Researcher: How does an antibody grip a helical surface where exposed aromatic and aliphatic side chains lie among many carboxylates? It has to cover the greasy patches without burying unpaired charges. The target is a lipoprotein from Pseudomonadota, and the binder is an antibody Fv, numbered sequentially along each chain.

Target: MDQKNQLILLAEQATEDLFRWSRFVAHTEFLWQDITLVTDADAWQRQWFELEIVNGLALSEWEEDGRPNDWSARWREGYQQEAVELVNELLGLLGATTFQIH

Starting Fv: VH: QVQLQESGPGLVKPSETLSVTCTVSGGSVSSRDQYWGWIRQPPGKGLEWIGSIYRKGRTKYNPSLKSRVTISVDTSKNQFSLKLSSVTAADTAVYYCARLYFASGSGGEAGRGLAFDHWGQGTLVTVSS VL: DIQMTQSPSTLSASVGDSVTITCRASQSISNQLAWYQQKPGKAPKLLIYKASSLASGVPSRFSGSGSGTEFTLTISSLQPDDFATYYCQQGYKLRRTFGQGTKLEIK

Computed backbone of the complex, before any changes:
């Protein structure tokens, strides 16, 4: 219960900017190894990879932009909506309880 | 089993646009866990990644080619295509399309591998006047 | 941009030998490395992904290792079918760069 609640809170923060997204993607990569948290390991890995694609593309663009300290406007414009969709689909793979973020 | 087949003109004049199409069978170009790439090989030389296409039309291109490359998907024909503008003799190569596939780990293996697991046979495109 | 350097460029060996091919990345790529085999006139074939994971249908005499910047492909007990050109390929952060290739020739 605490682990799921902590993950949902992290997911809500993760869509706010690129670096929180990157940390969340890294944090969630191997959660499928815990069968009490993730019952369909293959589904988790496939969905997780969609989050990683957004991470890789956004990081690459951020680097090409000169690694600005504040990239929040570009993240919101180009990535945030898809990130919210993807993370909600990932959270839907958690055990018996399903949560969504806005 | 996914199969890939390139088709293209074989000969392109300098300064024009090279165009190659990959037809996918045994699978869908719009599948979530499958992505698509283009690779070329000049005669007698090594492999060079051109670019890949992901969900929602998002692309990643080789930086050395980025200004000249467009990769697109036509879901109605189950195809994806490469366009390379302003070609020169240096663009003469065998052009391969390939599936970039996510292979999930099992039994506690760490991470995943995104790799080109299926390739077309390749098509030679020659740039010559 | 990440450069991949293979060594050696050419390797001669006999059936039954074990050989090792090395791939070096210009910066860390974690375990995001694949190995491909290519025979003349044919498309490349995937052998190894994630540095050490064997692709479906690939014989167990092929193995990969490494992480970070240094990677190896080992082929134990070479068979006649193994004489080909081998390419490493990095896939870090969705960019892909091939090594220049290693040609494995029969001695």
């Amino acid at each position: 219960m605490d682990q799921k609640n902590q993950l949902i809170l992290l997911a809500e923060q993760a869509t706010e900017d690129l670096f929180r997204w990157s940390r969340f993607v890294a944090h969630t990569e191997f959660l499928w190894q815990d069968i009490t948290l993730v019952t369909d390991a293959d589904a988790w890995q496939r969905q997780w990879f969609e989050l990683e694609i957004v991470n890789g593309l956004a990081l690459s663009e951020w680097e090409e932009d000169g690694r600005p300290n504040d990239w929040s406007a570009r993240w919101r414009e180009g990535y945030q909506q898809e990130a919210v969709e993807l993370v909600n689909e990932l959270l839907g793979l958690l055990g018996a309880t399903t949560f969504q973020i806005h | 089993q996914v199969q890939l087949q390139e088709s293209g003109p074989g000969l392109v004049k300098p300064s024009e646009t090279l165009s190659v199409t990959c037809t996918v069978s045994g699978g869908s170009v719009s599948s979530r866990d499958q992505y698509w790439g283009w690779i070329r090989q000049p005669p007698g030389k090594g492999l060079e990644w051109i670019g890949s296409i992901y969900r929602k039309g998002r692309t990643k291109y080789n930086p050395s080619l980025k200004s000249r490359v467009t990769i697109s998907v036509d879901t109605s024909k189950n195809q994806f295509s490469l366009k390379l503008s302003s070609v020169t003799a240096a663009d003469t190569a065998v052009y391969y399309c390939a599936r970039l596939y996510f292979a999930s780990g099992s039994g506690g293996e760490a991470g995943r591998g995104l790799a080109f697991d299926h390739w077309g046979q390749g098509t030679l495109v020659t740039v010559s006047s | 941009d990440i450069q991949m350097t293979q060594s050696p460029s050419t390797l001669s060996a006999s059936v039954g030998d074990s050989v090792t091919i090395t791939c070096r990345a210009s910066q860390s790529i974690s375990n995001q490395l694949a190995w491909y085999q290519q025979k003349p006139g044919k498309a490349p074939k995937l052998l190894i992904y994630k540095a050490s994971s064997l692709a479906s249908g690939v014989p167990s005499r092929f193995s990969g290792s490494g992480s970070g910047t240094e990677f190896t492909l080992t082929i134990s007990s070479l068979q006649p079918d193994d004489f080909a050109t081998y390419y490493c390929q990095q896939g870090y952060k969705l960019r892909r760069t091939f090594g220049q290739g290693t040609k494995l020739e029969i001695k």

Modeller: Every structure and binding effect here is computed, not measured. Initially, heavy-chain CDR-H3 lies around target Phe49, CDR-H2 and light-chain Leu94 cover target Ile53 and Leu57, and basic side chains reach nearby glutamates. Each round starts from the best design so far.

Researcher: What does heavy-chain F102L do? Phe102, in CDR-H3, rests against target Gln45, Arg46 and Phe49.

Modeller: Predicted binding is improved, so Leu102 stays. It touches only Phe49, while heavy-chain Arg112 gains a salt bridge to target Asp42, though close to Arg46, and heavy-chain Tyr54 reaches target Leu57. The smaller hydrophobe may let its neighbours settle.

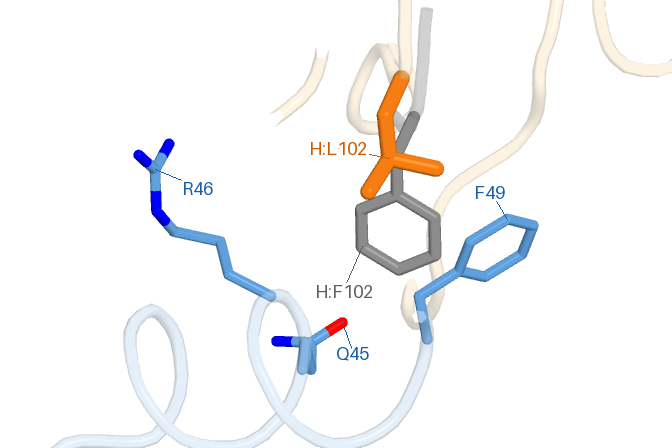
Heavy-chain F102L beside target Gln45, Arg46 and Phe49, with the old side chain gray, the new one orange and target residues blue. Only one of the repeated predictions is pictured each time, with dashes for its possible hydrogen bonds; the discussion ignores those that don't recur across predictions.

Researcher: And heavy-chain R32E? This CDR-H1 arginine hydrogen-bonds to target Gln47 but sits near the like charge of Arg46.

Modeller: Predicted affinity decreases. Glu32 only grazes target Glu50, the Gln47 bond goes, and heavy-chain Asp33 loses its salt bridge to target Arg46. A carboxylate probably suits this largely acidic neighbourhood poorly.

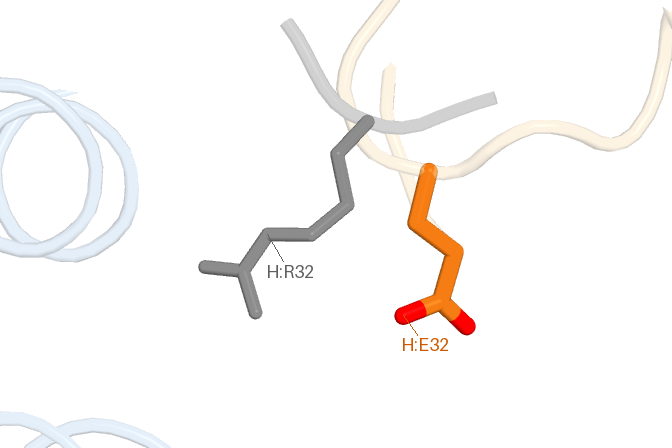
Heavy-chain R32E, with the old binder laid onto the new pose and no target residue near enough to draw.

Researcher: Take heavy-chain L102K with L114F. Both leucines contact target Phe49.

Modeller: That scores far below the best design so far. Phe114 still meets Phe49, but Lys102 leaves it and merely brushes target Gln45. Salt bridges to target Asp42 and Arg46 also disappear. I suspect the charge replacing a hydrophobic contact, though either mutation could contribute.

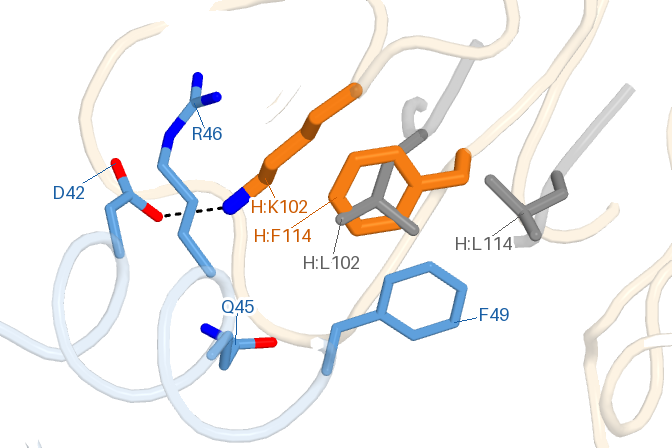
Heavy-chain L102K and L114F with target Asp42, Gln45, Arg46 and Phe49.

Researcher: What about heavy-chain G107P, at a CDR-H3 glycine with no lasting target contact?

Modeller: Predicted binding is unchanged, and Gly107 stays. Pro107 finds no partner either, although heavy-chain Ala110 meets target Phe30. The loop seems to tolerate a stiffer backbone here.

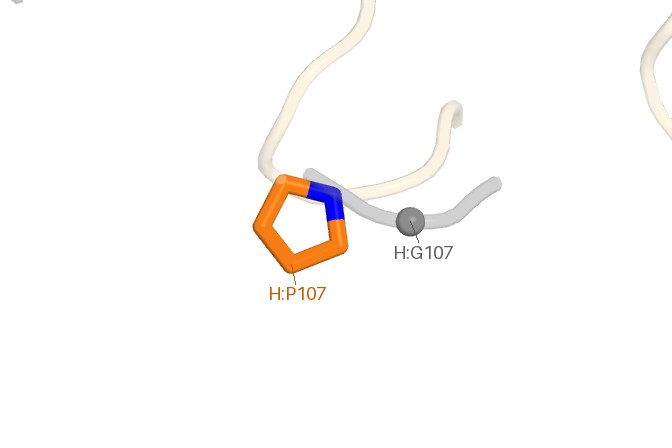
Heavy-chain G107P, with the old binder laid onto the new pose and no target residue within drawing range.

Researcher: How do heavy-chain T59S and G111E fare? Thr59 just reaches target Leu57, and Gly111 skims target Gln45.

Modeller: The pair makes a poorer predicted binder. Ser59 keeps the faint contact, and Glu111 lies against target Trp32. The contacts don't explain the drop; lost glycine flexibility or added negative charge might.

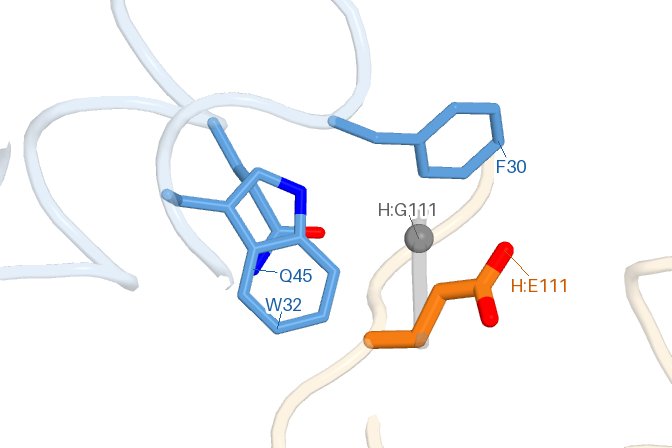
Heavy-chain G111E with target Phe30, Trp32 and Gln45.

Researcher: Consider heavy-chain T59D with L114Q, replacing that threonine near target Leu57 and the leucine on target Phe49.

Modeller: Predicted affinity is much lower. Neither new residue holds a target contact, the pose shifts, and heavy-chain Tyr54 leaves target Ile53. Making both positions more polar probably weakens the hydrophobic seating, but I can't divide the blame.

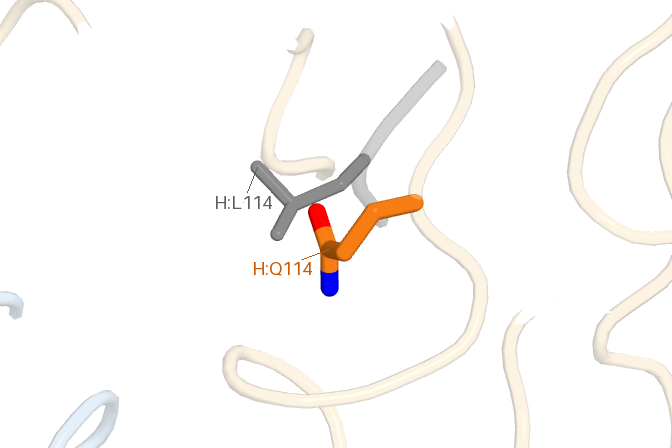
Heavy-chain L114Q, with the old binder laid onto the new pose and no target residue close enough to show.

Researcher: What happens with heavy-chain S104L and R112Y? Ser104 has no steady partner. Arg112 pairs with target Asp42 and presses against Gln45 and the like-charged Arg46.

Modeller: Predicted affinity increases, and both mutations are carried forward. Leu104 lies across target Asp42, Gln45 and Arg46, Tyr112 meets target Trp48 and Phe49, and the heavy-chain Gly105 backbone hydrogen-bonds to Gln45. Broader packing and relief from repulsion plausibly outweigh the lost salt bridge. Even charged side chains offer methylene groups for a leucine to cover.

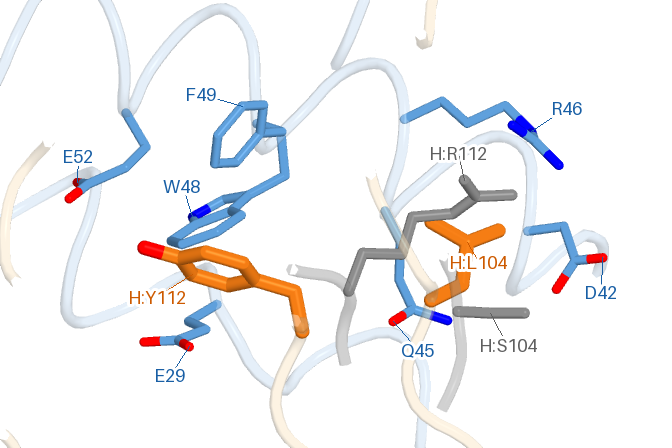
Heavy-chain R112Y and S104L with target Glu29, Asp42, Gln45, Arg46, Trp48, Phe49 and Glu52.

Researcher: And heavy-chain R55S with A110E? Arg55 forms a salt bridge with target Glu50, and Ala110 sits on target Phe30.

Modeller: The result scores level with the best design so far, so neither is kept. Ser55 hydrogen-bonds to Glu50, perhaps standing in for the salt bridge, while Glu110 lightly touches target Phe30 and Trp32.

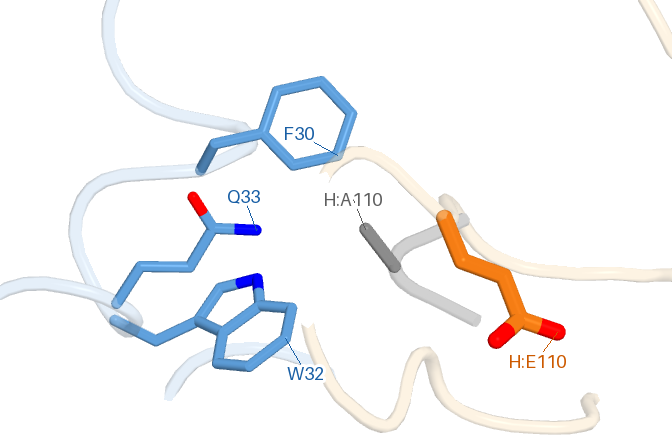
Heavy-chain A110E with target Phe30, Trp32 and Gln33.

Researcher: Suppose heavy-chain L104S comes with G111Y. Leu104 covers target Asp42, Gln45 and Arg46, while Gly111 now grazes target Phe30.

Modeller: Predicted binding is reduced. Tyr111 hydrogen-bonds to Gln45 through backbone and also to Arg46, but Ser104 loses hold. Heavy-chain Gly105 gives up its Gln45 bond, and Ala110 leaves Phe30. The new bonds apparently don't repay those losses.

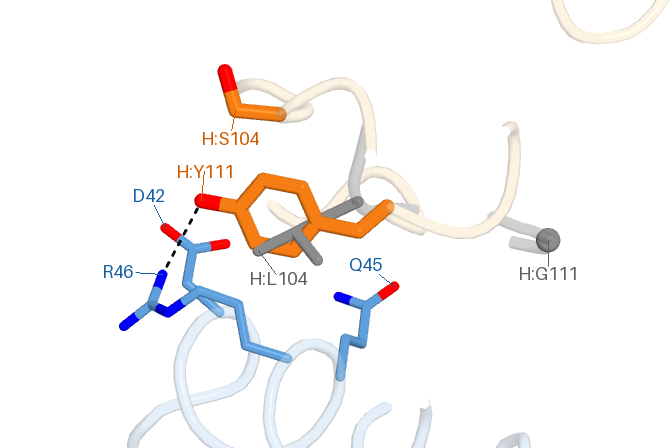
Heavy-chain L104S and G111Y near target Asp42, Gln45 and Arg46, with the old binder laid onto the new pose.

Researcher: What of heavy-chain Y35M, R58N and S106A? Tyr35 lies on target Phe49 and Ile53 and hydrogen-bonds to Glu50. Arg58 runs along target Leu57 and Tyr79, bonds to the Gly78 backbone and pairs with Glu82. Ser106 brushes target Trp32.

Modeller: This is a far poorer predicted binder. Met35 scarcely reaches Ile53, Asn58 retains only Leu57, and Ala106 has no stable contact. Tyr35 and Arg58 each combine packing with polar bonding, so losing them is the likely cost, though neither is tested alone.

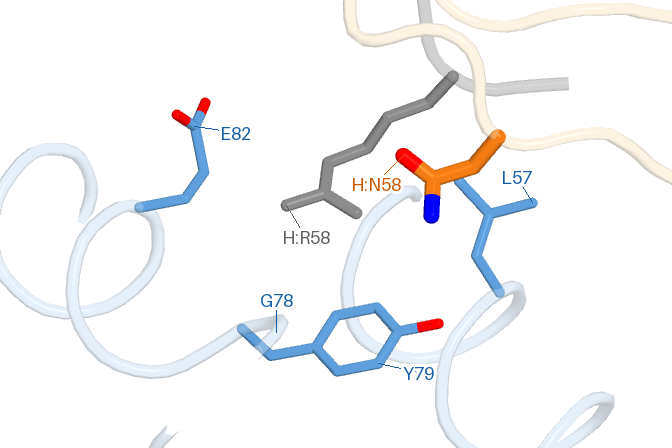
Heavy-chain R58N with target Leu57, Gly78, Tyr79 and Glu82.

Researcher: What does heavy-chain S106T do by itself, at that light contact with target Trp32?

Modeller: Predicted affinity holds steady, and Ser106 remains. Thr106 touches Trp32 just as lightly, so the extra methyl probably buries little surface.

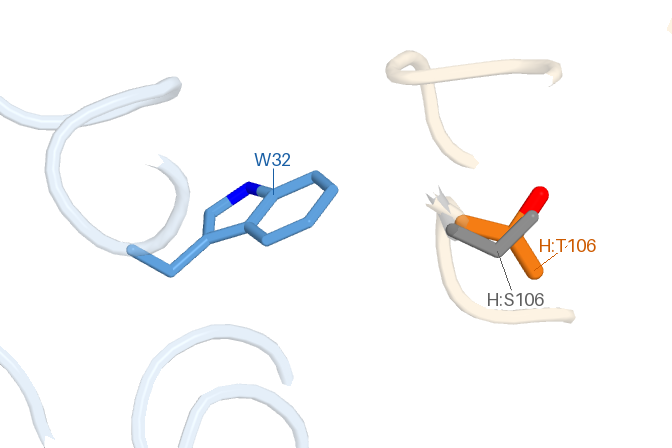
Heavy-chain S106T beside target Trp32.

Researcher: How about heavy-chain R32K, D33G and E109D? Arg32 hydrogen-bonds to target Gln47, Asp33 pairs with target Arg46, and Glu109 has no settled partner.

Modeller: Together they score above the best design so far, and all are kept. Lys32 preserves the Gln47 bond and adds a salt bridge to target Glu89. Gly33 gives up Arg46 and skims target Glu50, which heavy-chain Tyr35 now packs against. Asp109 remains unengaged. Removing an acid near Glu50 while pairing Glu89 may explain the gain, but no mutation is isolated.

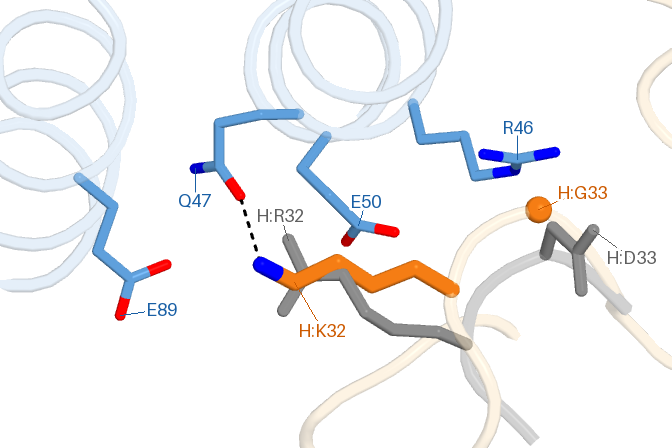
Heavy-chain R32K and D33G with target Arg46, Gln47, Glu50 and Glu89.

Researcher: Take heavy-chain R58Y with L102K. Arg58 spans target Leu57, Gly78, Tyr79 and Glu82, and Leu102 contacts target Phe49.

Modeller: Predicted affinity decreases sharply. The complex is too uncertain to read new contacts from. Tyrosine cannot form arginine's salt bridge, and lysine brings charge to a hydrophobic contact, so either could be responsible.

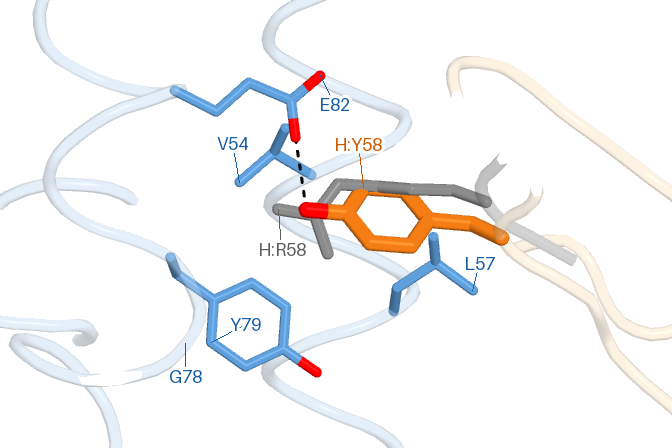
Heavy-chain R58Y with target Val54, Leu57, Gly78, Tyr79 and Glu82.

Researcher: And heavy-chain Y35T with L102F? Tyr35 engages target Phe49, Glu50 and Ile53, and Leu102 shares Phe49.

Modeller: Predicted affinity is lower. Phe102 touches target Gln45 and Phe49, but Thr35 seems too short to reach the target. Phenylalanine already scores below leucine at 102 in the first round, so both mutations may cost something.

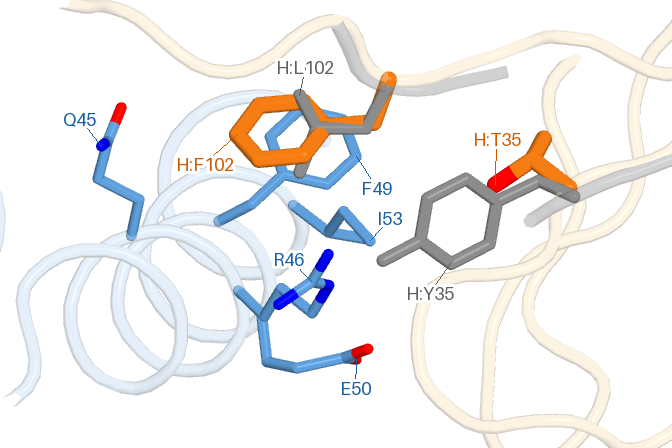
Heavy-chain L102F and Y35T with target Gln45, Arg46, Phe49, Glu50 and Ile53.

Researcher: What follows from heavy-chain R55S, D109E and A110P? Arg55 pairs with target Glu50, Asp109 is unengaged, and Ala110 rests on target Phe30 and Trp32.

Modeller: Predicted binding is essentially the same, so none is adopted. Ser55 again hydrogen-bonds to Glu50, Glu109 stays free, and Pro110 keeps both aromatic contacts. These positions appear permissive.

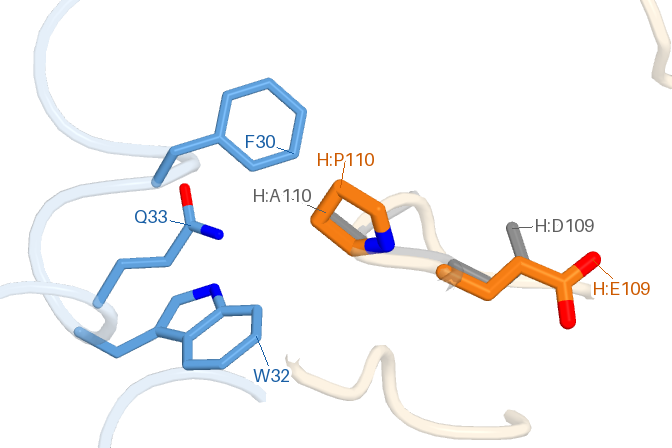
Heavy-chain A110P and D109E with target Phe30, Trp32 and Gln33.

Researcher: Consider heavy-chain L104R, G105D and G107S. Leu104 covers target Asp42, Gln45 and Arg46, the Gly105 backbone bonds to Gln45, and Gly107 skims target Trp32.

Modeller: Predicted binding is greatly reduced. Arg104 pairs with Asp42 but comes close to the positive Arg46, while Asp105 and Ser107 hold no contacts. Heavy-chain Tyr35 also leaves target Phe49. Repulsion, lost packing and an altered loop shape could all contribute.

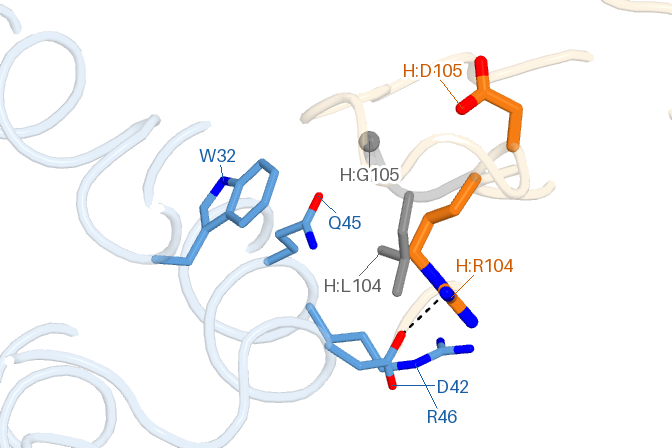
Heavy-chain L104R and G105D with target Trp32, Asp42, Gln45 and Arg46.

Researcher: Which design comes out best overall?

Modeller: The one from round twelve, carrying heavy-chain R32K, D33G, F102L, S104L, E109D and R112Y. It is a far better predicted binder than the start, with a confidently modelled interface.

Its sequence: VH: QVQLQESGPGLVKPSETLSVTCTVSGGSVSSKGQYWGWIRQPPGKGLEWIGSIYRKGRTKYNPSLKSRVTISVDTSKNQFSLKLSSVTAADTAVYYCARLYLALGSGGDAGYGLAFDHWGQGTLVTVSS VL: DIQMTQSPSTLSASVGDSVTITCRASQSISNQLAWYQQKPGKAPKLLIYKASSLASGVPSRFSGSGSGTEFTLTISSLQPDDFATYYCQQGYKLRRTFGQGTKLEIK

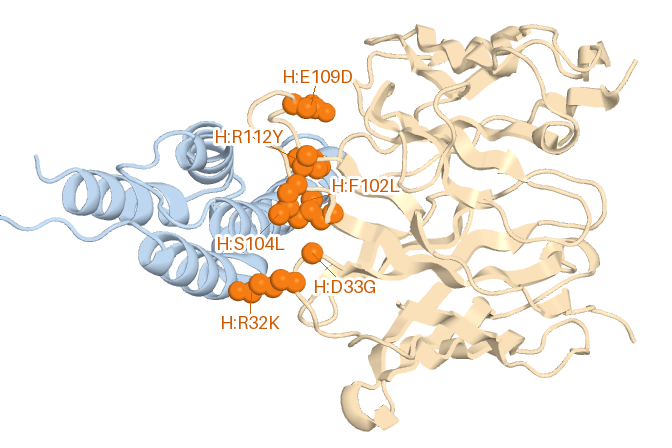
The whole final complex, with the target pale blue, the binder pale orange and side chains that differ from the start as orange spheres.

Researcher: So what does this target want from a binder?

Modeller: The predictions favor hydrophobic cover around target Phe49: leucines at heavy-chain 102 and 114, Tyr112 extending to target Trp48, and Tyr35 also bonding to target Glu50. Heavy-chain Leu104 covers the neighbouring Asp42, Gln45 and Arg46, with Gly105 bonding through its backbone. Heavy-chain Tyr54 and light-chain Leu94 meet target Ile53, though neither is varied.

Around that centre, they favor basic residues facing the target's glutamates, notably heavy-chain Lys32 toward Glu89 and Arg58 toward Glu82. Heavy-chain 55, 106, 107, 109 and 110 seem to tolerate some variation.

They disfavor an acid at heavy-chain 32. With less certainty, because those mutations come in combination, they also disfavor polar replacements at 102 and 114, losing Tyr35 or Arg58, replacing Gly111, and reaching for target Asp42 with an arginine that must also sit beside Arg46.